User: A phenylalanine sits in a loop near the start of TIP41-like protein, my target. How does this 94-residue minibinder meet it?

Target: MHPGFQSSRRDFTFGPWRLSAARTHIMKSARVERLAEELHMPSLPEMMFGDNILRIVHDYGFGIEFNATDALKCVNNYQGMIKVACAEEWQESRTEAEHTKEVVKPYDWTYTTDYKGTLLGDAVKLKVVPTTDHIDTEKLKAREQIMFFEEVLLFEDELHDHGVSSLSVKIRVMPSSFFVLLRFFLRVDGVLIRMNDTRLYHEADKSYMIREYTSRESKVSSLKHVPPSLFTEPNEISQYLPVKETVCEKLEFPAKVDPEPTPSPETTCMESKSV

Starting binder: GRLTYAERKILRELRFRPMEFAADIEEDDFNREKFAAFARDAIGKLRTLEARHGLPAFRRAAERLRRALSADLVEIYAALYASAEDIKHLLRHN

Advisor: The binder's fourth helix rests against that residue, target Phe5. Its first helix runs across target His25, Ile26, Lys28 and Met47, and both helices bring positive charges to target Glu156. All structures and binding effects here are computed, not measured.

User: Does changing binder arginine 8 to glutamate, phenylalanine 16 to tyrosine and glutamate 20 to serine make binding less effective?

Advisor: Yes, it is predicted to be less effective than the start, our reference. Binder Arg8 pairs with target Asp161, Phe16 touches target Ile26, Glu46 and Met47, and Glu20 hydrogen-bonds to target Ser29. Glu8 might repel Asp161, but the variant has no reliable pose, and no change is isolated.

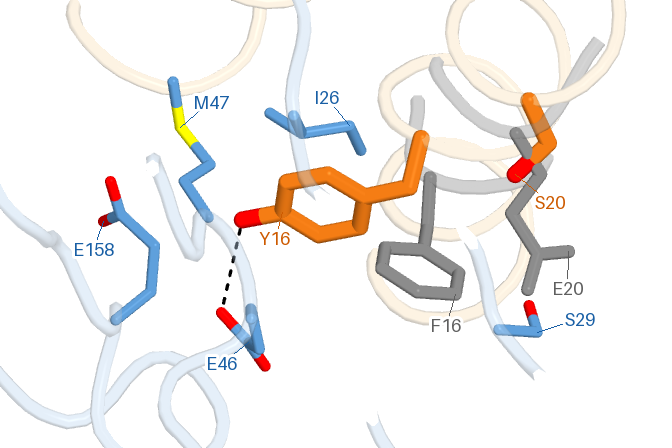
Phenylalanine 16 to tyrosine and glutamate 20 to serine near target Ile26, Ser29 and Met47, with old side chains gray, new ones orange and target residues blue. Throughout, dashed lines are the polar contacts of just the one model drawn; the discussion ignores those that don't recur across predictions.

User: Give me a call on alanine 23 to glutamine: keep, cut, or indifferent?

Advisor: Cut; predicted binding worsens. Binder Ala23 tucks against target His25 and Lys28. Glutamine may be too long for that space, though its placement is uncertain.

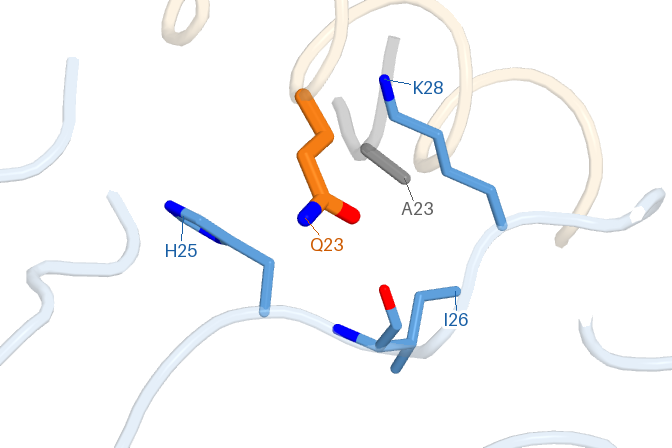
Alanine 23 to glutamine beside target His25, Ile26 and Lys28.

User: Does valine 74 to leucine enhance binding?

Advisor: Yes, it enhances modelled binding and becomes the reference. Binder Val74 touches target Phe5, while leucine also reaches target His2, so its extra carbon may cover this loop better. Elsewhere, binder Glu26 gains contact with Phe5, and binder Glu20 and Glu27 add hydrogen bonds to target Ser29 and His25, respectively.

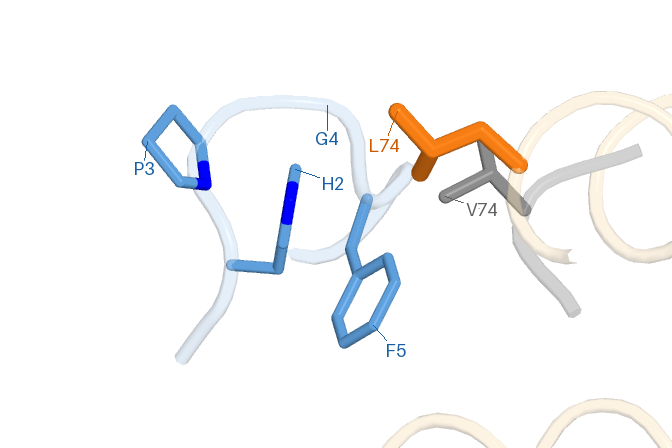
Valine 74 to leucine beside target His2 and Phe5.

User: Does a round of tyrosine 5 to glycine, phenylalanine 16 to glycine and glutamate 20 to lysine gain or lose affinity?

Advisor: It loses much of its predicted affinity. In the reference, binder Tyr5 lies against target His99 and Asp161, Phe16 covers target Ile26 and Met47, and Glu20 bonds to target Ser29. No dependable pose emerges, but glycines could remove packing and loosen the helix, and lysine cannot accept hydrogen bonds as glutamate does.

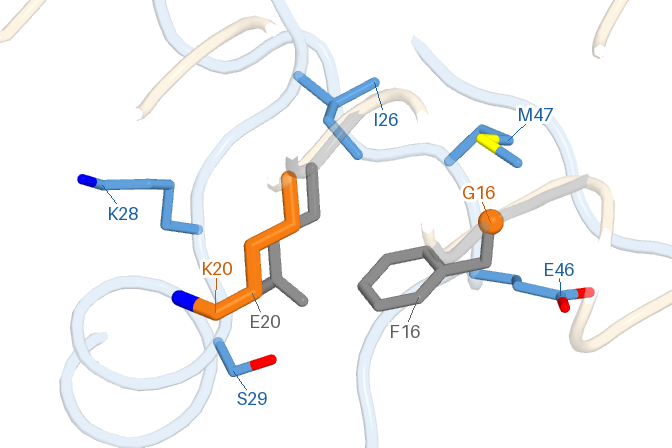
Glutamate 20 to lysine and phenylalanine 16 to glycine, overlaid on the reference pose near target Ile26, Ser29 and Met47.

User: Does arginine 8 to tyrosine render the binder less effective?

Advisor: Yes, far less effective, by prediction. Binder Arg8 leans on target Asp161, so losing its charge near an acidic stretch may matter in this design. The variant cannot be placed with confidence, leaving the cause open.

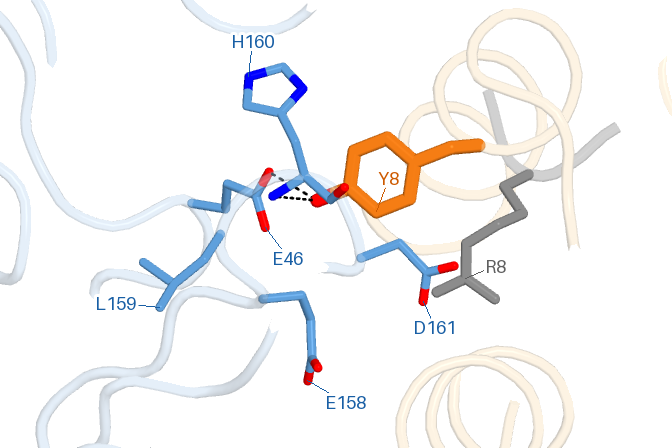
Arginine 8 to tyrosine near target Glu158, His160 and Asp161.

User: What is your call on glutamate 26 to aspartate, tyrosine 77 to glutamine and arginine 92 to asparagine?

Advisor: Cut; computed binding worsens sharply. Binder Glu26 hydrogen-bonds to target Ser7, Tyr77 lies on target Phe5 and Gln6, and Arg92 forms salt bridges with target Glu156 and Glu158. The new contacts are unresolved, and lost reach, aromatic surface or charge could each contribute.

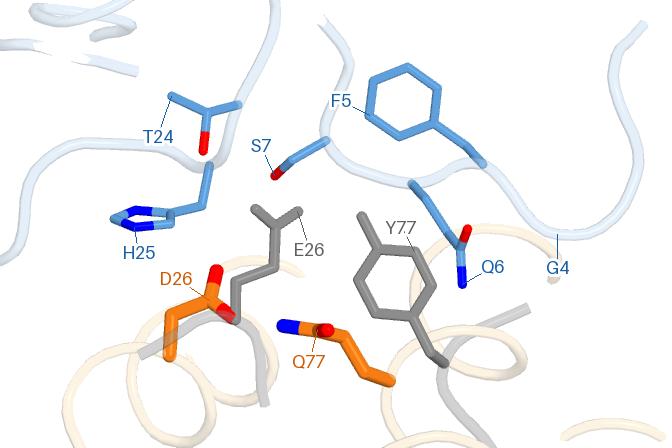
Glutamate 26 to aspartate and tyrosine 77 to glutamine near target Phe5, Gln6 and Ser7.

User: Does arginine 92 to glutamine, alone, enhance binding?

Advisor: No, it greatly reduces expected binding and yields no trustworthy pose. Neutral glutamine cannot replace the salt bridges to target Glu156 and Glu158, a plausible reason for the loss.

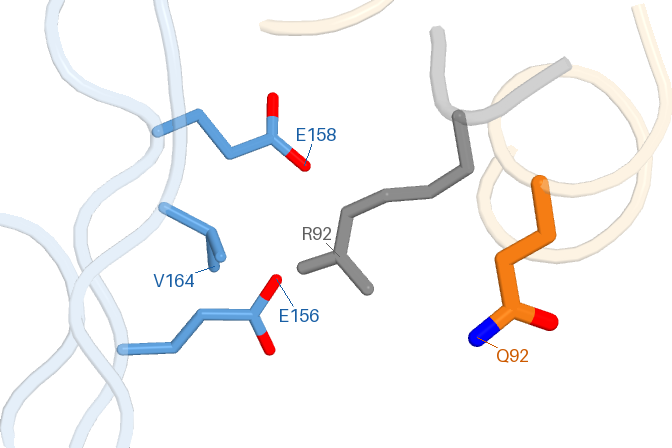
Arginine 92 to glutamine near target Glu156, Glu158 and Val164.

User: Explain whether arginine 92 to lysine gains or loses affinity against the reference.

Advisor: It loses predicted affinity heavily, although the charge stays. Lysine's contacts are uncertain, but arginine's broad guanidinium group may span target Glu156 and Glu158 in a way that a single amine or an amide cannot.

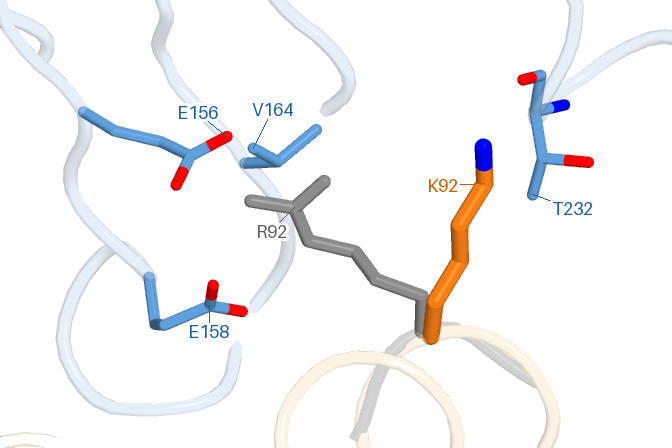
Arginine 92 to lysine, overlaid on the reference pose near target Glu156 and Glu158.

User: Do arginine 8 to tyrosine, proline 18 to serine and glutamate 27 to leucine together make the binder less effective?

Advisor: No, it is modelled as more effective, and all three enter the reference. Binder Tyr8 touches target His160 as well as Asp161. Binder Leu27 still rests on target His25, giving up glutamate's hydrogen bond there and its salt bridge to target Lys28. Position 18 has no stable target contact either way, though removing proline may steady the helix. Since Tyr8 alone fares badly, its companions appear to matter, but their shares cannot be separated.

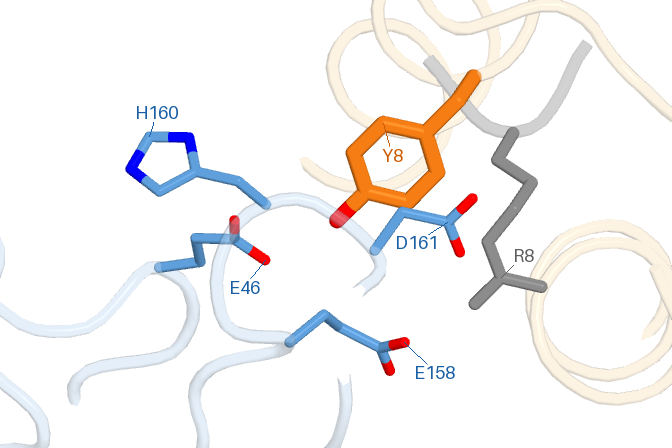
Arginine 8 to tyrosine beside target His160 and Asp161.

User: Keep, cut, or indifferent on arginine 12 to glutamate, glutamate 20 to threonine and leucine 27 to arginine?

Advisor: Cut; predicted binding falls steeply. Binder Arg12 touches target Glu46, Glu20 bonds to target Ser29, and Leu27 meets target His25. Without a reliable new pose, the suspects are repulsion near target Glu46 and Lys28, and threonine's shorter reach.

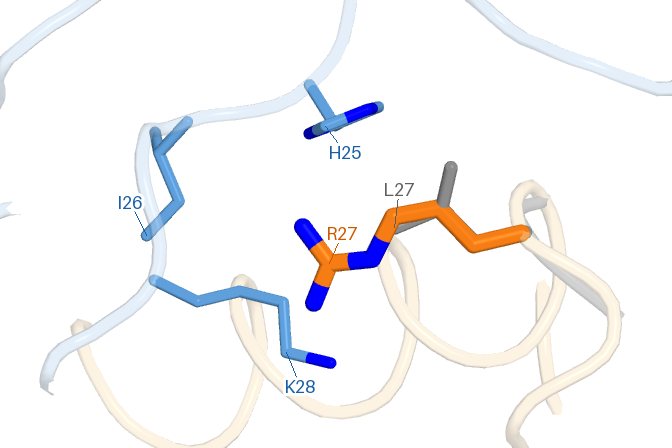
Leucine 27 to arginine, overlaid on the reference pose near target His25 and Lys28.

User: Does a round of arginine 15 to phenylalanine, phenylalanine 16 to isoleucine and glutamate 26 to leucine enhance binding?

Advisor: No, it strongly reduces computed binding. Binder Phe15 touches target Phe5 and Met47 but lacks arginine's salt bridges to target Glu156 and Glu158. Binder Ile16 meets target Glu46 instead of Ile26 and Ser29. Binder Leu26 touches target His25, losing the Phe5 contact and Ser7 hydrogen bond. The new packing seemingly cannot repay the lost interactions.

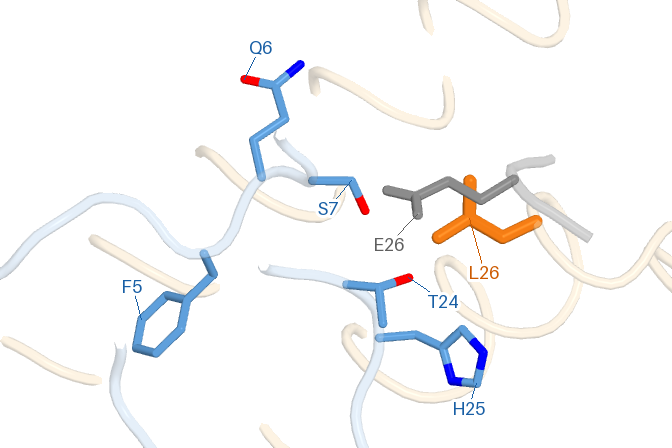
Glutamate 26 to leucine near target Phe5, Ser7 and His25.

User: Does arginine 12 to tyrosine gain or lose affinity?

Advisor: It is expected to lose a great deal. Binder Arg12 lies against target Glu46, where a flexible, positive side chain probably fits better than a neutral ring. Where tyrosine would settle is unclear.

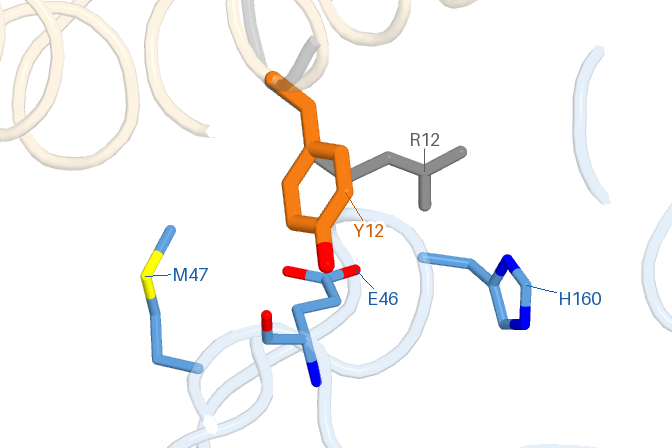
Arginine 12 to tyrosine, overlaid on the reference pose near target Glu46 and Met47.

User: Does glutamate 26 to glycine leave the binder less effective?

Advisor: Yes, far less effective in the predictions, with no convincing pose. Binder Glu26 touches target Phe5 and hydrogen-bonds to target Ser7. Glycine has no side chain for either job and may also weaken the helix.

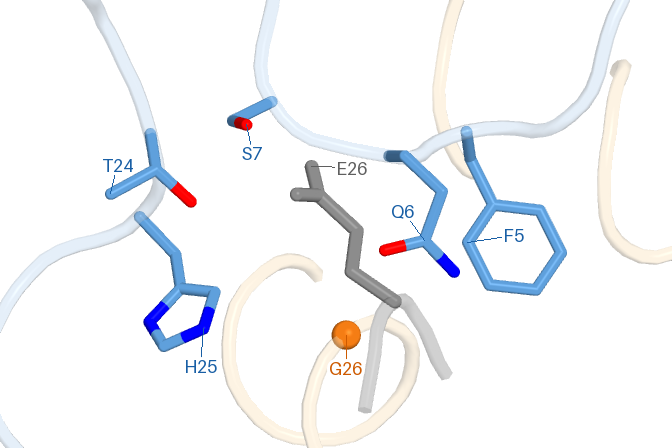
Glutamate 26 to glycine near target Phe5 and Ser7.

User: Give me a call on tyrosine 81 to leucine.

Advisor: Keep; predicted binding improves, making this the reference. Both side chains touch target Gln6, so the local contact does not explain the gain. Farther away, binder Tyr8 gains a hydrogen bond to the backbone of target Glu158 and trades target Asp161 for Leu159, while binder Arg12 gains a salt bridge to target Asp157. These may outweigh binder Tyr5's lost hydrogen bond to target His160.

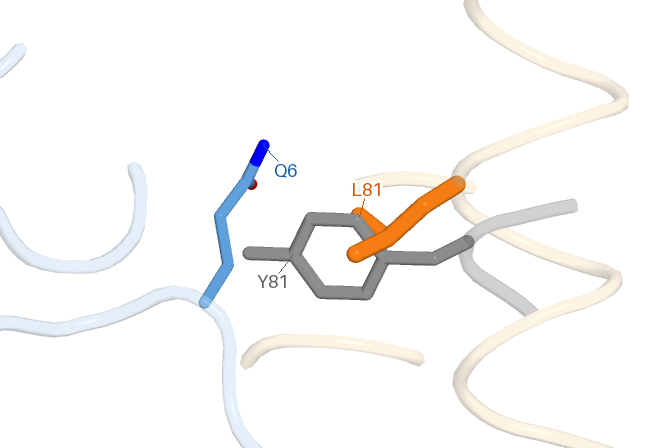
Tyrosine 81 to leucine beside target Gln6.

User: Does lysine 88 to methionine enhance binding?

Advisor: No, modelled binding drops sharply. Binder Lys88 forms a salt bridge with target Glu156, whereas methionine finds no lasting partner, suggesting that the charge matters. Binder Arg92 also loses contact with target Val164.

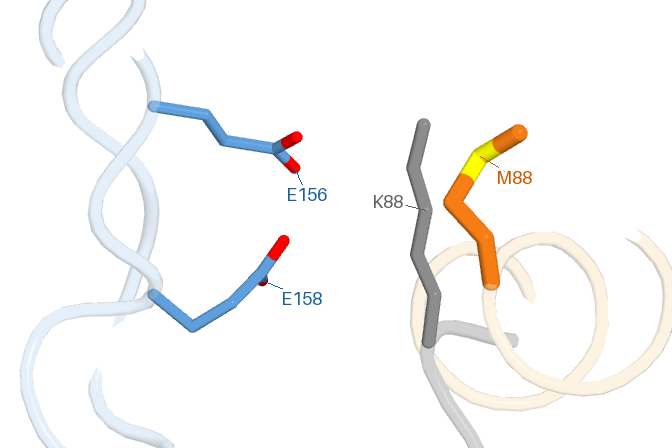
Lysine 88 to methionine near target Glu156 and Glu158.

User: Which design is best overall?

Advisor: The one carrying Tyr8, Ser18, Leu27, Leu74 and Leu81. It is predicted to bind far better than the start, with a confidently modelled interface.

Its sequence: GRLTYAEYKILRELRFRSMEFAADIELDDFNREKFAAFARDAIGKLRTLEARHGLPAFRRAAERLRRALSADLLEIYAALLASAEDIKHLLRHN

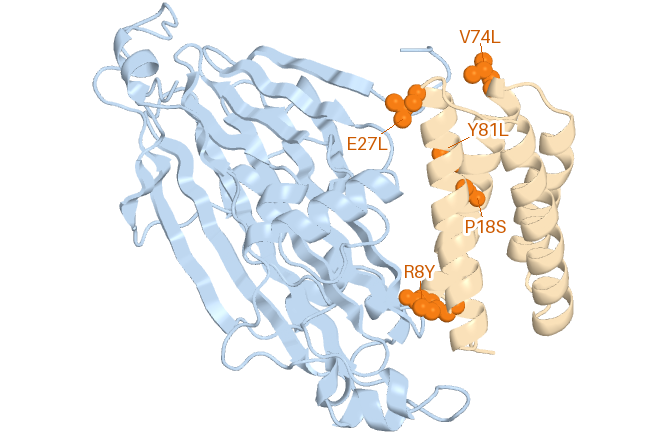
The final complex, with the target pale blue, the binder pale orange and side chains that differ from the start as orange spheres.

User: What does this target want from a binder?

Advisor: The predictions favor positive side chains facing its acidic residues: binder Arg92 at target Glu156 and Glu158, Lys88 at target Glu156, and Arg12 at target Glu46 and Asp157. Along the target's Phe5 loop, they favor leucines at binder positions 74 and 81, with Glu26 reaching target Ser7. A small residue seems to suit binder position 23, against target His25 and Lys28.

Binder Arg15, Phe16, Glu20 and Tyr77 supply further salt bridges, packing and hydrogen bonds, though they are changed only in groups. Binder Tyr8 is favored alongside Ser18 and Leu27, but not alone. The predictions argue against neutralizing positions 12, 88 or 92, stripping the side chain from 26, or assuming that lysine can stand in for arginine at 92.